# Editing an antibody Fv against Cyclase

Target, Cyclase (residues carry no prefix): MVYVLIRHVVEDFSKWKPGFDEHGSTRKKSGSKGGMLFRTSDDPNSLAILFEWDTIENARKFTESAELKQKMEEVGVISKPEIIFLDKIEDVIV

Starting Fv (heavy chain H:, light chain L:, each numbered sequentially): VH: QVQLVQSGAEVKKPGASVKVSCKASGYTPVPKLTHWVRQAPGQGLEWMGRIIEASGDAKYAPRLQDRVTMTRDTSTSTVYMELSSLRSEDTAVYYCARIGFFLSNYWGQGTTVTVSS VL: DVVMTQSPLSLPVTLGQPASISCKSSQSLLESDRPPEFNWFQQRPGQSPRRLIYEISNRASGVPDRFSGSGSGTDFTLKISRVEAEDVGVYYCMQWDFNFATFGQGTRLEIK

The predicted pose of the binder on its target:
Amino acid sequence: MVYVLIRHVVEDFSKWKPGFDEHGSTRKKSGSKGGMLFRTSDDPNSLAILFEWDTIENARKFTESAELKQKMEEVGVISKPEIIFLDKIEDVIV
Amino acid sequence: QVQLVQSGAEVKKPGASVKVSCKASGYTPVPKLTHWVRQAPGQGLEWMGRIIEASGDAKYAPRLQDRVTMTRDTSTSTVYMELSSLRSEDTAVYYCARIGFFLSNYWGQGTTVTVSS
Amino acid sequence: DVVMTQSPLSLPVTLGQPASISCKSSQSLLESDRPPEFNWFQQRPGQSPRRLIYEISNRASGVPDRFSGSGSGTDFTLKISRVEAEDVGVYYCMQWDFNFATFGQGTRLEIK
Repeated sequence: MVYVLIRHVVEDFSKWKPGFDEHGSTRKKSGSKGGMLFRTSDDPNSLAILFEWDTIENARKFTESAELKQKMEEVGVISKPEIIFLDKIEDVIV
Repeated sequence: QVQLVQSGAEVKKPGASVKVSCKASGYTPVPKLTHWVRQAPGQGLEWMGRIIEASGDAKYAPRLQDRVTMTRDTSTSTVYMELSSLRSEDTAVYYCARIGFFLSNYWGQGTTVTVSS
Repeated sequence: DVVMTQSPLSLPVTLGQPASISCKSSQSLLESDRPPEFNWFQQRPGQSPRRLIYEISNRASGVPDRFSGSGSGTDFTLKISRVEAEDVGVYYCMQWDFNFATFGQGTRLEIK
């Protein structure tokens, strides 16, 4: 189980969100186990997504795919996505 | 396909202002972020700034920040670049471009602005 | 304030021979929460510029495979394996961090 942190800016969240949701079945088939979607407090179009993924191989295949690059432009991603692969060390209680 | 069509050539006096338009036509799911780039005769490309059409958020090259303003009209898919306090050094071809991080690469035809007394 | 410095500024090349263009950034493009993108553009005589390379090494659509890009950090290179007559023009590197962009000075490629 690995984690993938994605940061990018979108032109308009209300245009991006439906396309992101529609792409959910593709992410699941690619190995995604779900995650959390965040926006920054001072820019509602600056987004962060923390995904759980089944393997790093599948996560890299998905995030580096030409299909995802095309989808990101289609749904209005306007910045270079930052993609960070993470191993969870522990859950922090407090 | 997206086509970017710019307004026509302009001749201006020093101290005047110029406003160049860039209208997107055609179809495509292309991010609506537009760069403005100018090129003086015989010189290289100079980035002037960019505007996000949906929000109107603009960023300007520091060297031009005091004189450049970028605006948009979302109803006509048009963005504008206005350069004030014109000098002879502002004589250039002005381009608009939609350049995405991955696939998008669309340039207007250019607008010649001549500043002469 | 990132400065992009190209060399050479003028590049006469014999038809069919390789060409190489260097671009150096004044700051590393690897550092930042939002790392800048590095691009190469071509401007043929009398035309608008077009993008050749995005993300350092990826060819844009319709760009022949004789064009390749490489580099990291501060040093970047555009290579043409075999120059053709249609390759005449000026080549620009560009960095863009979403907010600000800067171009190199340009390299004029000519057939000698």

All structures and binding outcomes here are computed predictions, not measurements.

1. The predicted verdict on L:P35N is improved binding. In CDR-L1, L:Pro35 only grazes Lys80 of the target, whereas L:Asn35 rests against that lysine and hydrogen-bonds to its backbone. An amide offers polar groups that a proline ring lacks, so the new bond is the likely source of the gain. The edit joins the baseline, the best design so far.

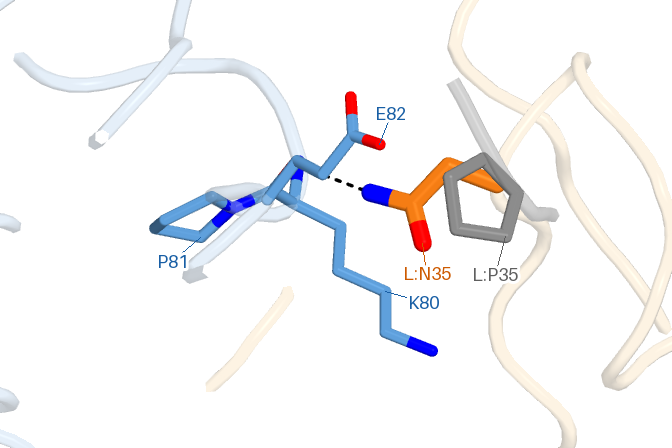
L:P35N beside Lys80, Pro81 and Glu82, with the old side chain gray, the new one orange and target residues blue. Throughout, dashed lines are the polar contacts of just the one model drawn; the text goes by what most predictions agree on, which may be fewer bonds.

2. H:P31D versus the baseline in predicted binding: advantage to the baseline. H:Pro31 in CDR-H1 lies against Glu73 and Ile78. Aspartate gives up both contacts and, although it gains a backbone hydrogen bond to Glu11, brings its negative charge close to that glutamate. H:Ala54 also meets Glu11, while H:Phe102 loses its hold on Glu73. Charge repulsion and lost packing probably outweigh the additions, and the edit is dropped.

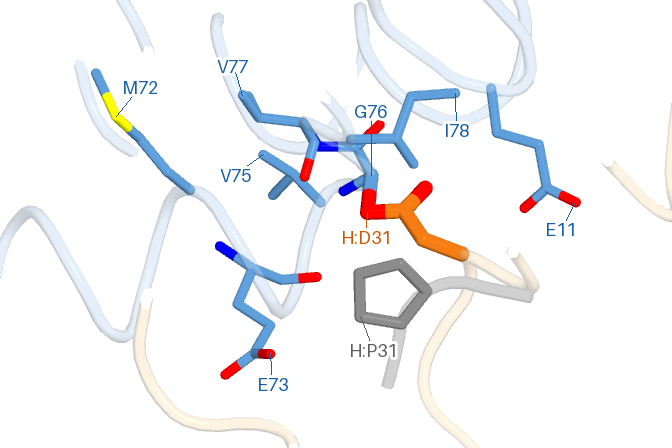
H:P31D among target residues including Glu11, Glu73 and Ile78.

3. Modelling of H:K32F/H:F102L against the target places it below the baseline. Before the edits, H:Lys32 in CDR-H1 makes a backbone hydrogen bond to Glu11, and H:Phe102 in CDR-H3 touches Lys69, Met72, Glu73 and Pro81, with a backbone bond to Glu73. The variant cannot be placed reliably on the target, so its contacts offer no explanation, and neither edit can be blamed alone. Both are dropped.

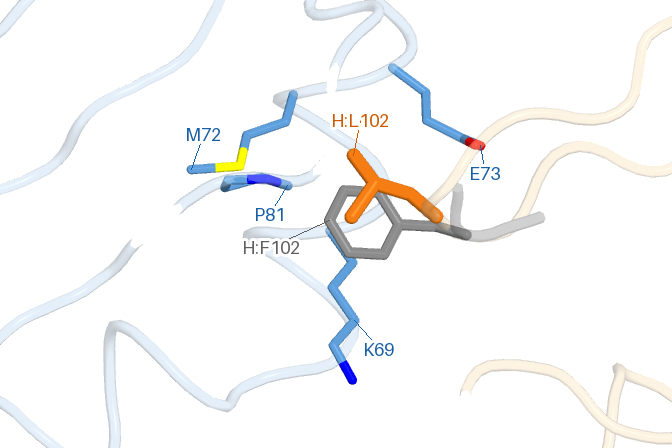
H:F102L with Lys69, Met72, Glu73 and Pro81.

4. Under H:L33F, the interface is expected to become weaker. H:Leu33 in CDR-H1 contacts Ile78, and phenylalanine does too, so the contacts do not account for the loss. A rigid aromatic ring may simply be too bulky where several binder residues gather around one isoleucine. Leucine stays.

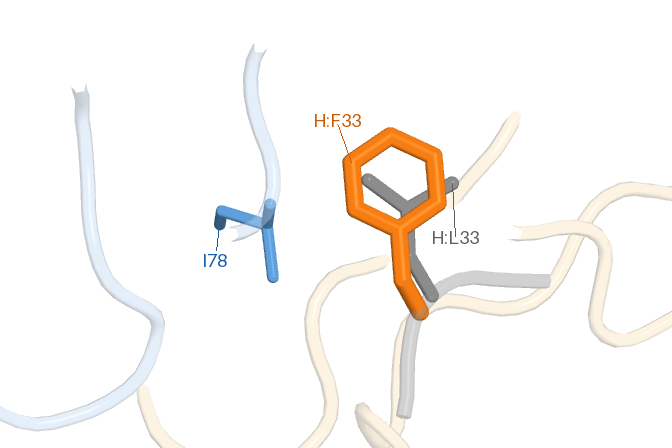
H:L33F next to Ile78.

5. Of the baseline and the H:I52N variant, the better predicted binder is the baseline, by a wide margin. H:Ile52 in CDR-H2 makes a hydrophobic contact with Ile78, and with asparagine no dependable binding arrangement emerges. A polar amide is probably a poor partner for Ile78, since it would shed water without finding a hydrogen bond on that side chain. The edit is discarded.

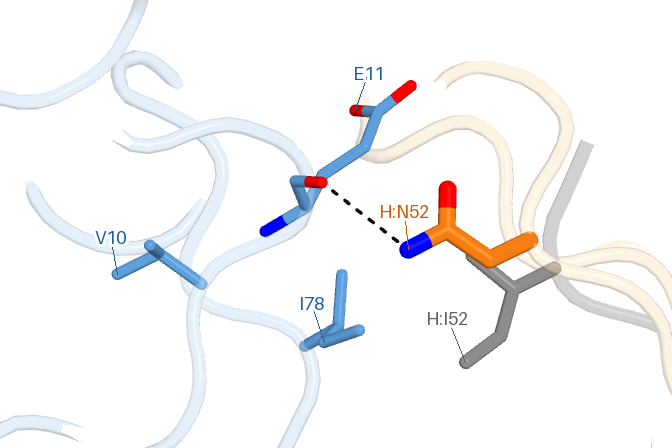
H:I52N with Val10, Glu11 and Ile78.

6. For this binder, H:F101K is predicted to hinder binding severely. H:Phe101 in CDR-H3 lies along Ile78, Ser79 and Lys80, while the lysine variant's position on the target is uncertain. The likely cost is replacing a hydrophobic surface with a positive charge that would sit partly buried and near Lys80. The baseline stands.

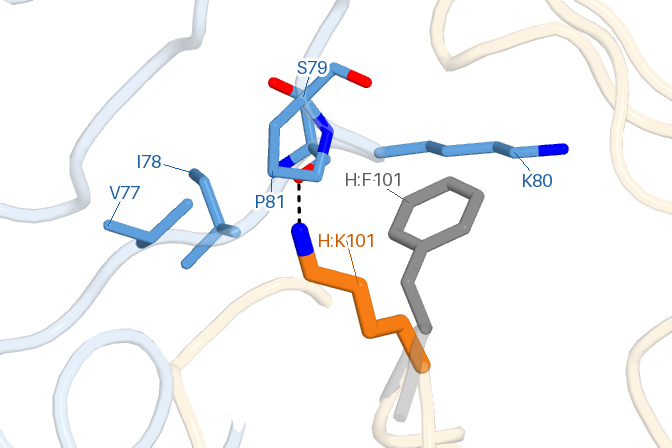
H:F101K along the target stretch from Val77 to Pro81.

7. The computed verdict on H:I52V is essentially unchanged binding. Valine is one carbon smaller than isoleucine but is likewise hydrophobic and branched at the beta carbon, and it keeps the contact with Ile78. The extra carbon appears to contribute little. With nothing gained, H:Ile52 stays.

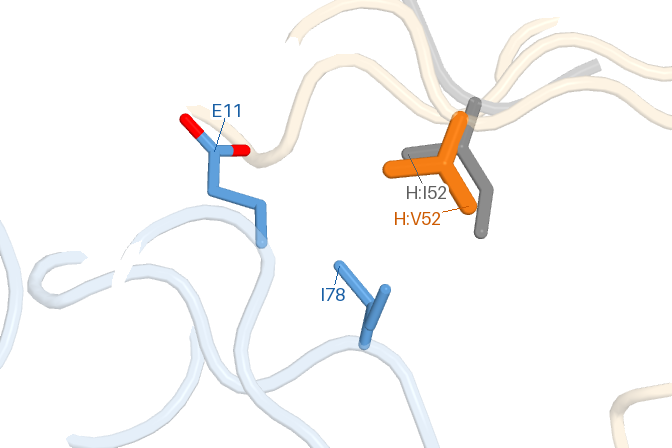
H:I52V with Glu11 and Ile78.

8. L:P36Q versus the baseline: the predicted advantage goes to the baseline. Proline and glutamine both make a backbone hydrogen bond to Lys80 from this CDR-L1 position. However, the neighbouring L:Asn35 loses both its bond and its packing with Lys80, and H:Lys32 ends up near the like-charged Lys15. Proline's restricted backbone plausibly holds the loop in the shape that presents L:Asn35. The edit is dropped.

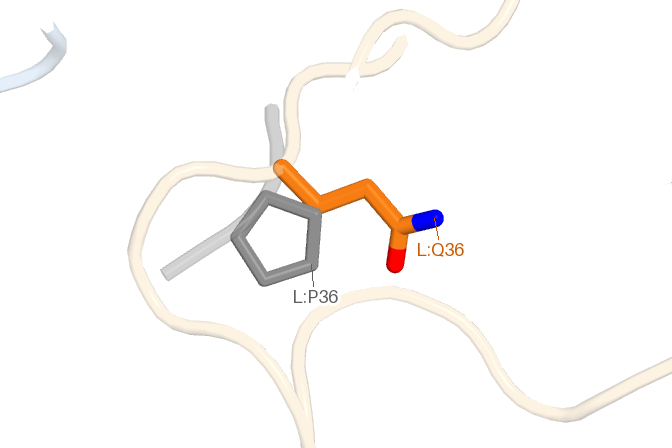
L:P36Q, with no target residue near enough to be drawn.

9. Modelling of H:L33M places it about level with the baseline. Methionine maintains the contact with Ile78, though H:Phe102 slips away from Met72. Taken with trial 4, this suggests that the position accommodates a flexible, nonaromatic hydrophobic chain more readily than a ring. The baseline keeps leucine.

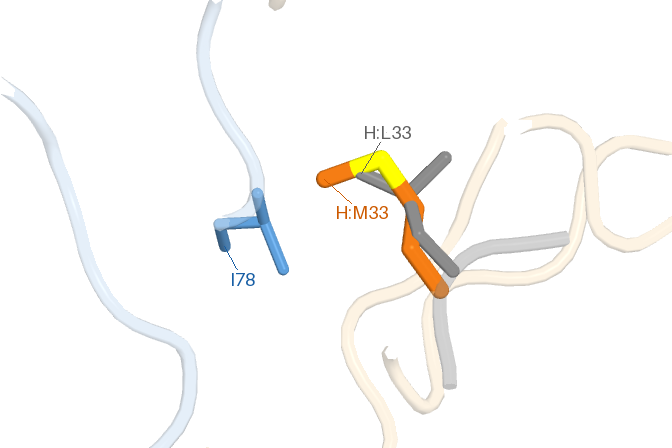
H:L33M next to Ile78.

10. Under H:F102M/L:N58Y, the modelled interface becomes neither clearly stronger nor weaker. H:Met102 keeps Lys69 but exchanges Met72, Glu73 and Pro81 for Ala66 and Gln70, losing the backbone bond to Glu73. In CDR-L2, L:Asn58 only brushes Lys69, and tyrosine finds no lasting partner. Meanwhile H:Pro31 reaches Gly76, and H:Phe101 reaches Val77 and Pro81. The gains and losses may cancel, and neither edit is kept.

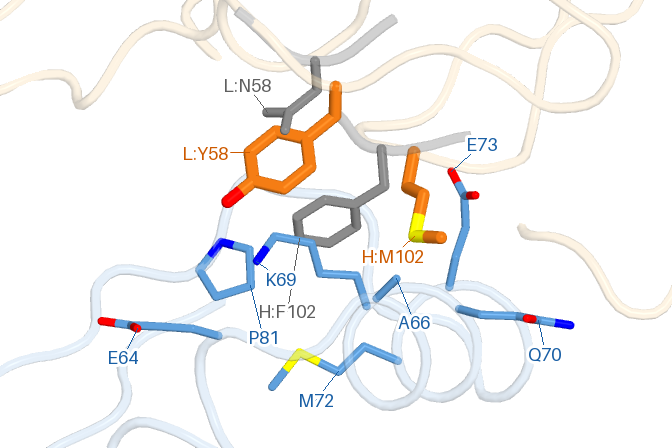
H:F102M/L:N58Y with target residues including Ala66, Lys69, Gln70, Met72 and Glu73.

11. Of the baseline and the L:Y54I variant, neither is clearly the better predicted binder. The framework residue L:Tyr54 has only a glancing contact with Lys69, and isoleucine has no persistent one. H:Phe102 gains Val77 and loses its backbone bond to Glu73. The edited position seems too peripheral to matter much, and tyrosine remains.

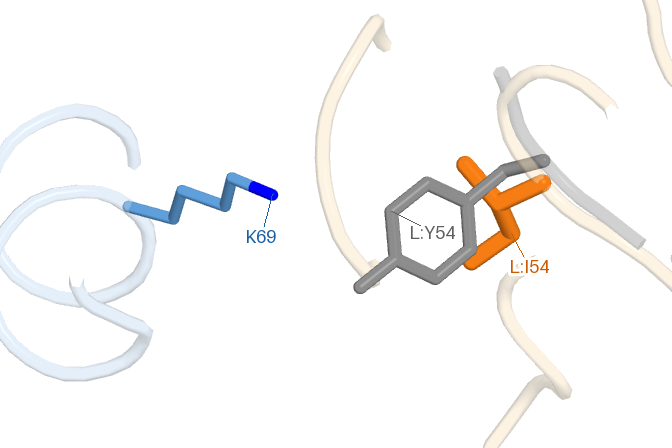
L:Y54I near Lys69.

12. For this binder, H:F101L/L:E37D is predicted to help binding greatly. H:Leu101 retains Ile78, Ser79 and Lys80, adds Val77 and forms a backbone hydrogen bond to Glu73. In CDR-L1, L:Glu37 scarcely reaches Lys80, whereas the shorter aspartate settles against it. Elsewhere H:Ile52 picks up Glu11, and packing against Glu73 shifts from H:Phe102 to H:Leu103. Leucine may let CDR-H3 seat more closely, and aspartate may position its negative charge better beside the lysine, but their contributions cannot be separated. Both edits enter the baseline.

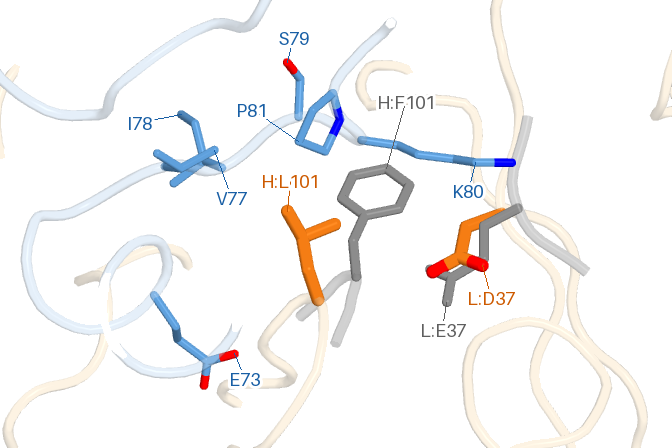
H:F101L/L:E37D with Glu73 and the stretch from Val77 to Pro81.

13. On the new baseline, the predicted verdict on H:I52V is binding that is about unchanged. Isoleucine now touches both Glu11 and Ile78, and valine preserves both contacts. As in trial 7, the smaller beta-branched side chain seems sufficient but offers no benefit, so it is not adopted.

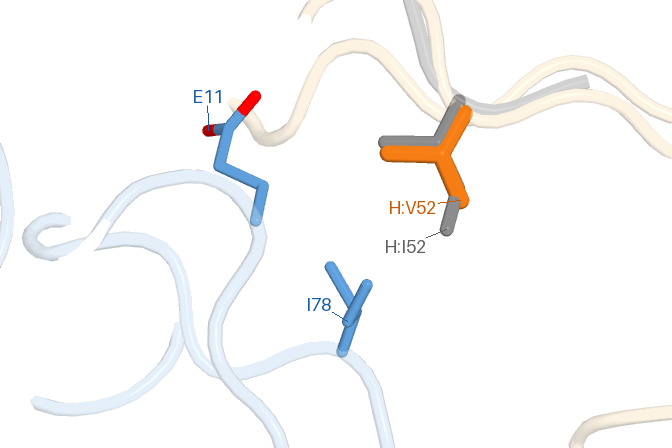
H:I52V beside Glu11 and Ile78.

14. H:I52L versus the baseline in computed binding: a large advantage to the baseline. Leucine still meets Ile78 but loses Glu11, and H:Leu33 is parted from Ile78. Leucine and isoleucine are the same size and differ in where they branch. Since valine is tolerated and asparagine is not, the site appears to need both hydrophobicity and beta branching. Isoleucine is retained.

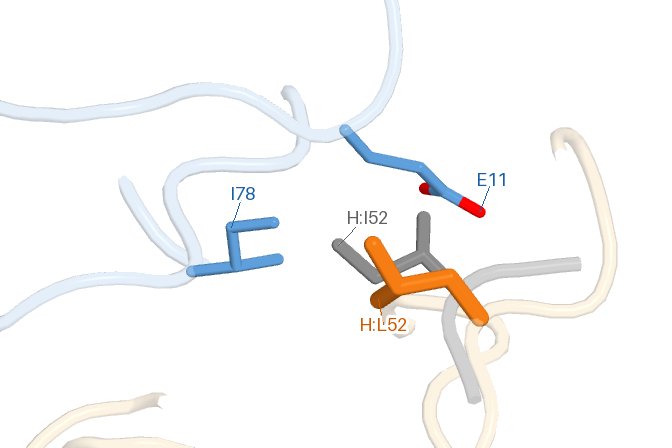
H:I52L with Glu11 and Ile78.

15. Modelling of L:F98L against the target places it above the baseline. In CDR-L3, leucine touches the same Val9, Ile78 and Ser79 as phenylalanine, and the only new contact is elsewhere, between H:Ala54 and Asp12. The contacts explain little, though a smaller hydrophobic side chain might allow the Fv to settle more snugly. The edit is carried forward.

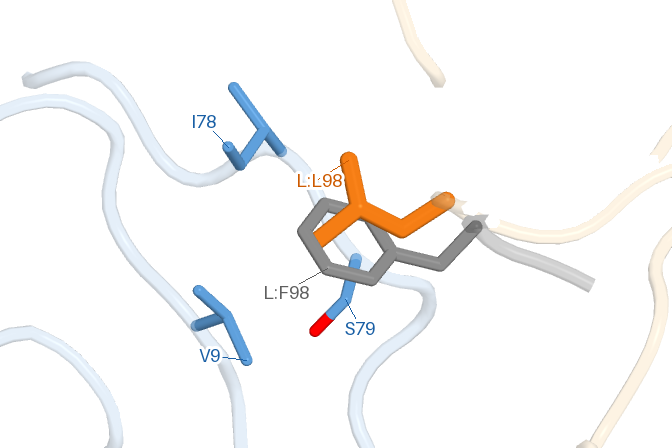
L:F98L with Val9, Ile78 and Ser79.

16. Under H:F102D/H:L103H, the interface is predicted to become much weaker. In the baseline, H:Phe102 leans on Lys69 and Met72, H:Leu103 leans on Gln70 and Glu73, and both make backbone hydrogen bonds to Glu73. Aspartate instead puts a negative charge near Glu73, and histidine makes no stable contact. H:Leu101 and H:Ser104 lose their backbone bonds to Glu73 as well. Repulsion and lost hydrophobic contact probably dislodge CDR-H3, although neither edit is tested alone. Both are discarded.

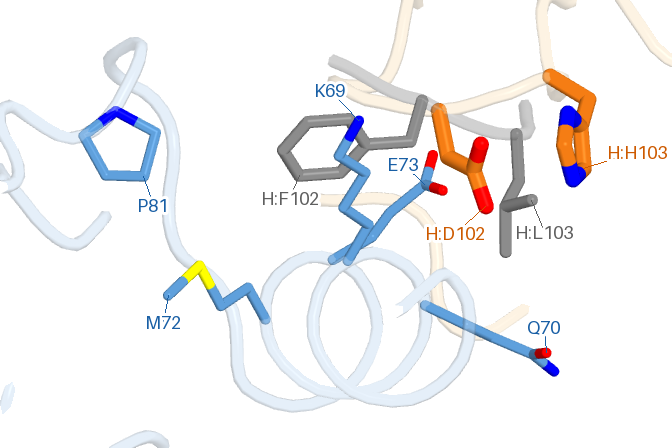
H:F102D/H:L103H with Lys69, Gln70, Met72, Glu73 and Pro81.

17. Of the baseline and the H:V30L variant, neither is expected to bind appreciably better. H:Val30 in CDR-H1 just skims Lys15, while leucine lies against Glu73 and Glu74. H:Ser104 loses a hydrogen bond to Glu73, which may offset the added packing. Valine stays.

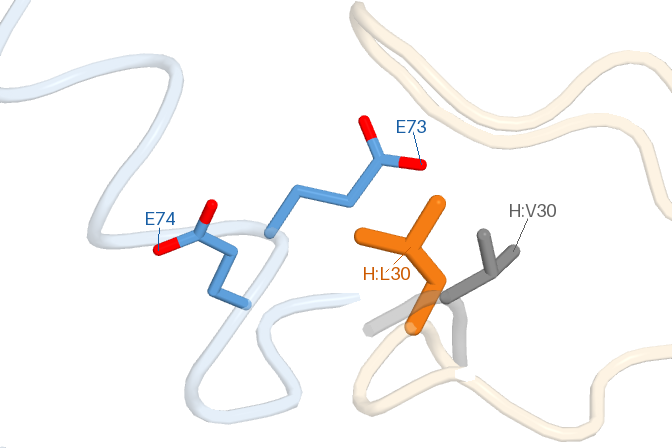
H:V30L with Glu73 and Glu74.

The best design overall carries H:F101L/L:P35N/L:E37D/L:F98L. It is predicted to bind far better than the starting Fv, and its interface is modelled with confidence.

Final Fv: VH: QVQLVQSGAEVKKPGASVKVSCKASGYTPVPKLTHWVRQAPGQGLEWMGRIIEASGDAKYAPRLQDRVTMTRDTSTSTVYMELSSLRSEDTAVYYCARIGLFLSNYWGQGTTVTVSS VL: DVVMTQSPLSLPVTLGQPASISCKSSQSLLESDRNPDFNWFQQRPGQSPRRLIYEISNRASGVPDRFSGSGSGTDFTLKISRVEAEDVGVYYCMQWDLNFATFGQGTRLEIK

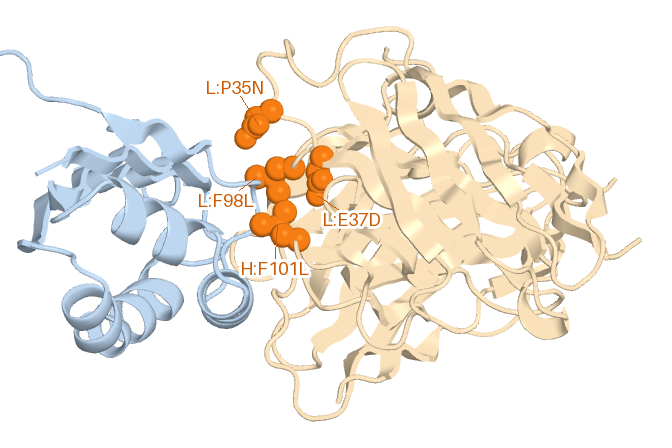
The whole final complex, with the target pale blue, the binder pale orange and the side chains that differ from the start as orange spheres.

Against this target, the predictions favor well-fitted aliphatic side chains around Ile78, supplied by H:Pro31, H:Leu33, H:Ile52, H:Leu101 and L:Leu98. Position H:52 prefers isoleucine or valine, and H:33 accepts leucine or methionine. Leucine fares better than phenylalanine at H:33 and L:98, and also at H:101 when accompanied by L:E37D.

They also favor two polar anchors. Glu73 takes backbone hydrogen bonds from H:101 through H:104, with hydrophobic side chains at H:102 and H:103 lying on the target helix, where L:Glu55 forms a salt bridge with Lys69. Lys80 is held by the amide-bearing L:Asn35, the rigid L:Pro36 and the acidic L:Asp37.

The predictions argue against acidic residues near Glu11 or Glu73, lysine at H:101, asparagine or leucine at H:52, phenylalanine at H:33 and glutamine in place of L:Pro36. The edits tried at the fringe positions H:30, L:54 and L:58 bring no predicted gain.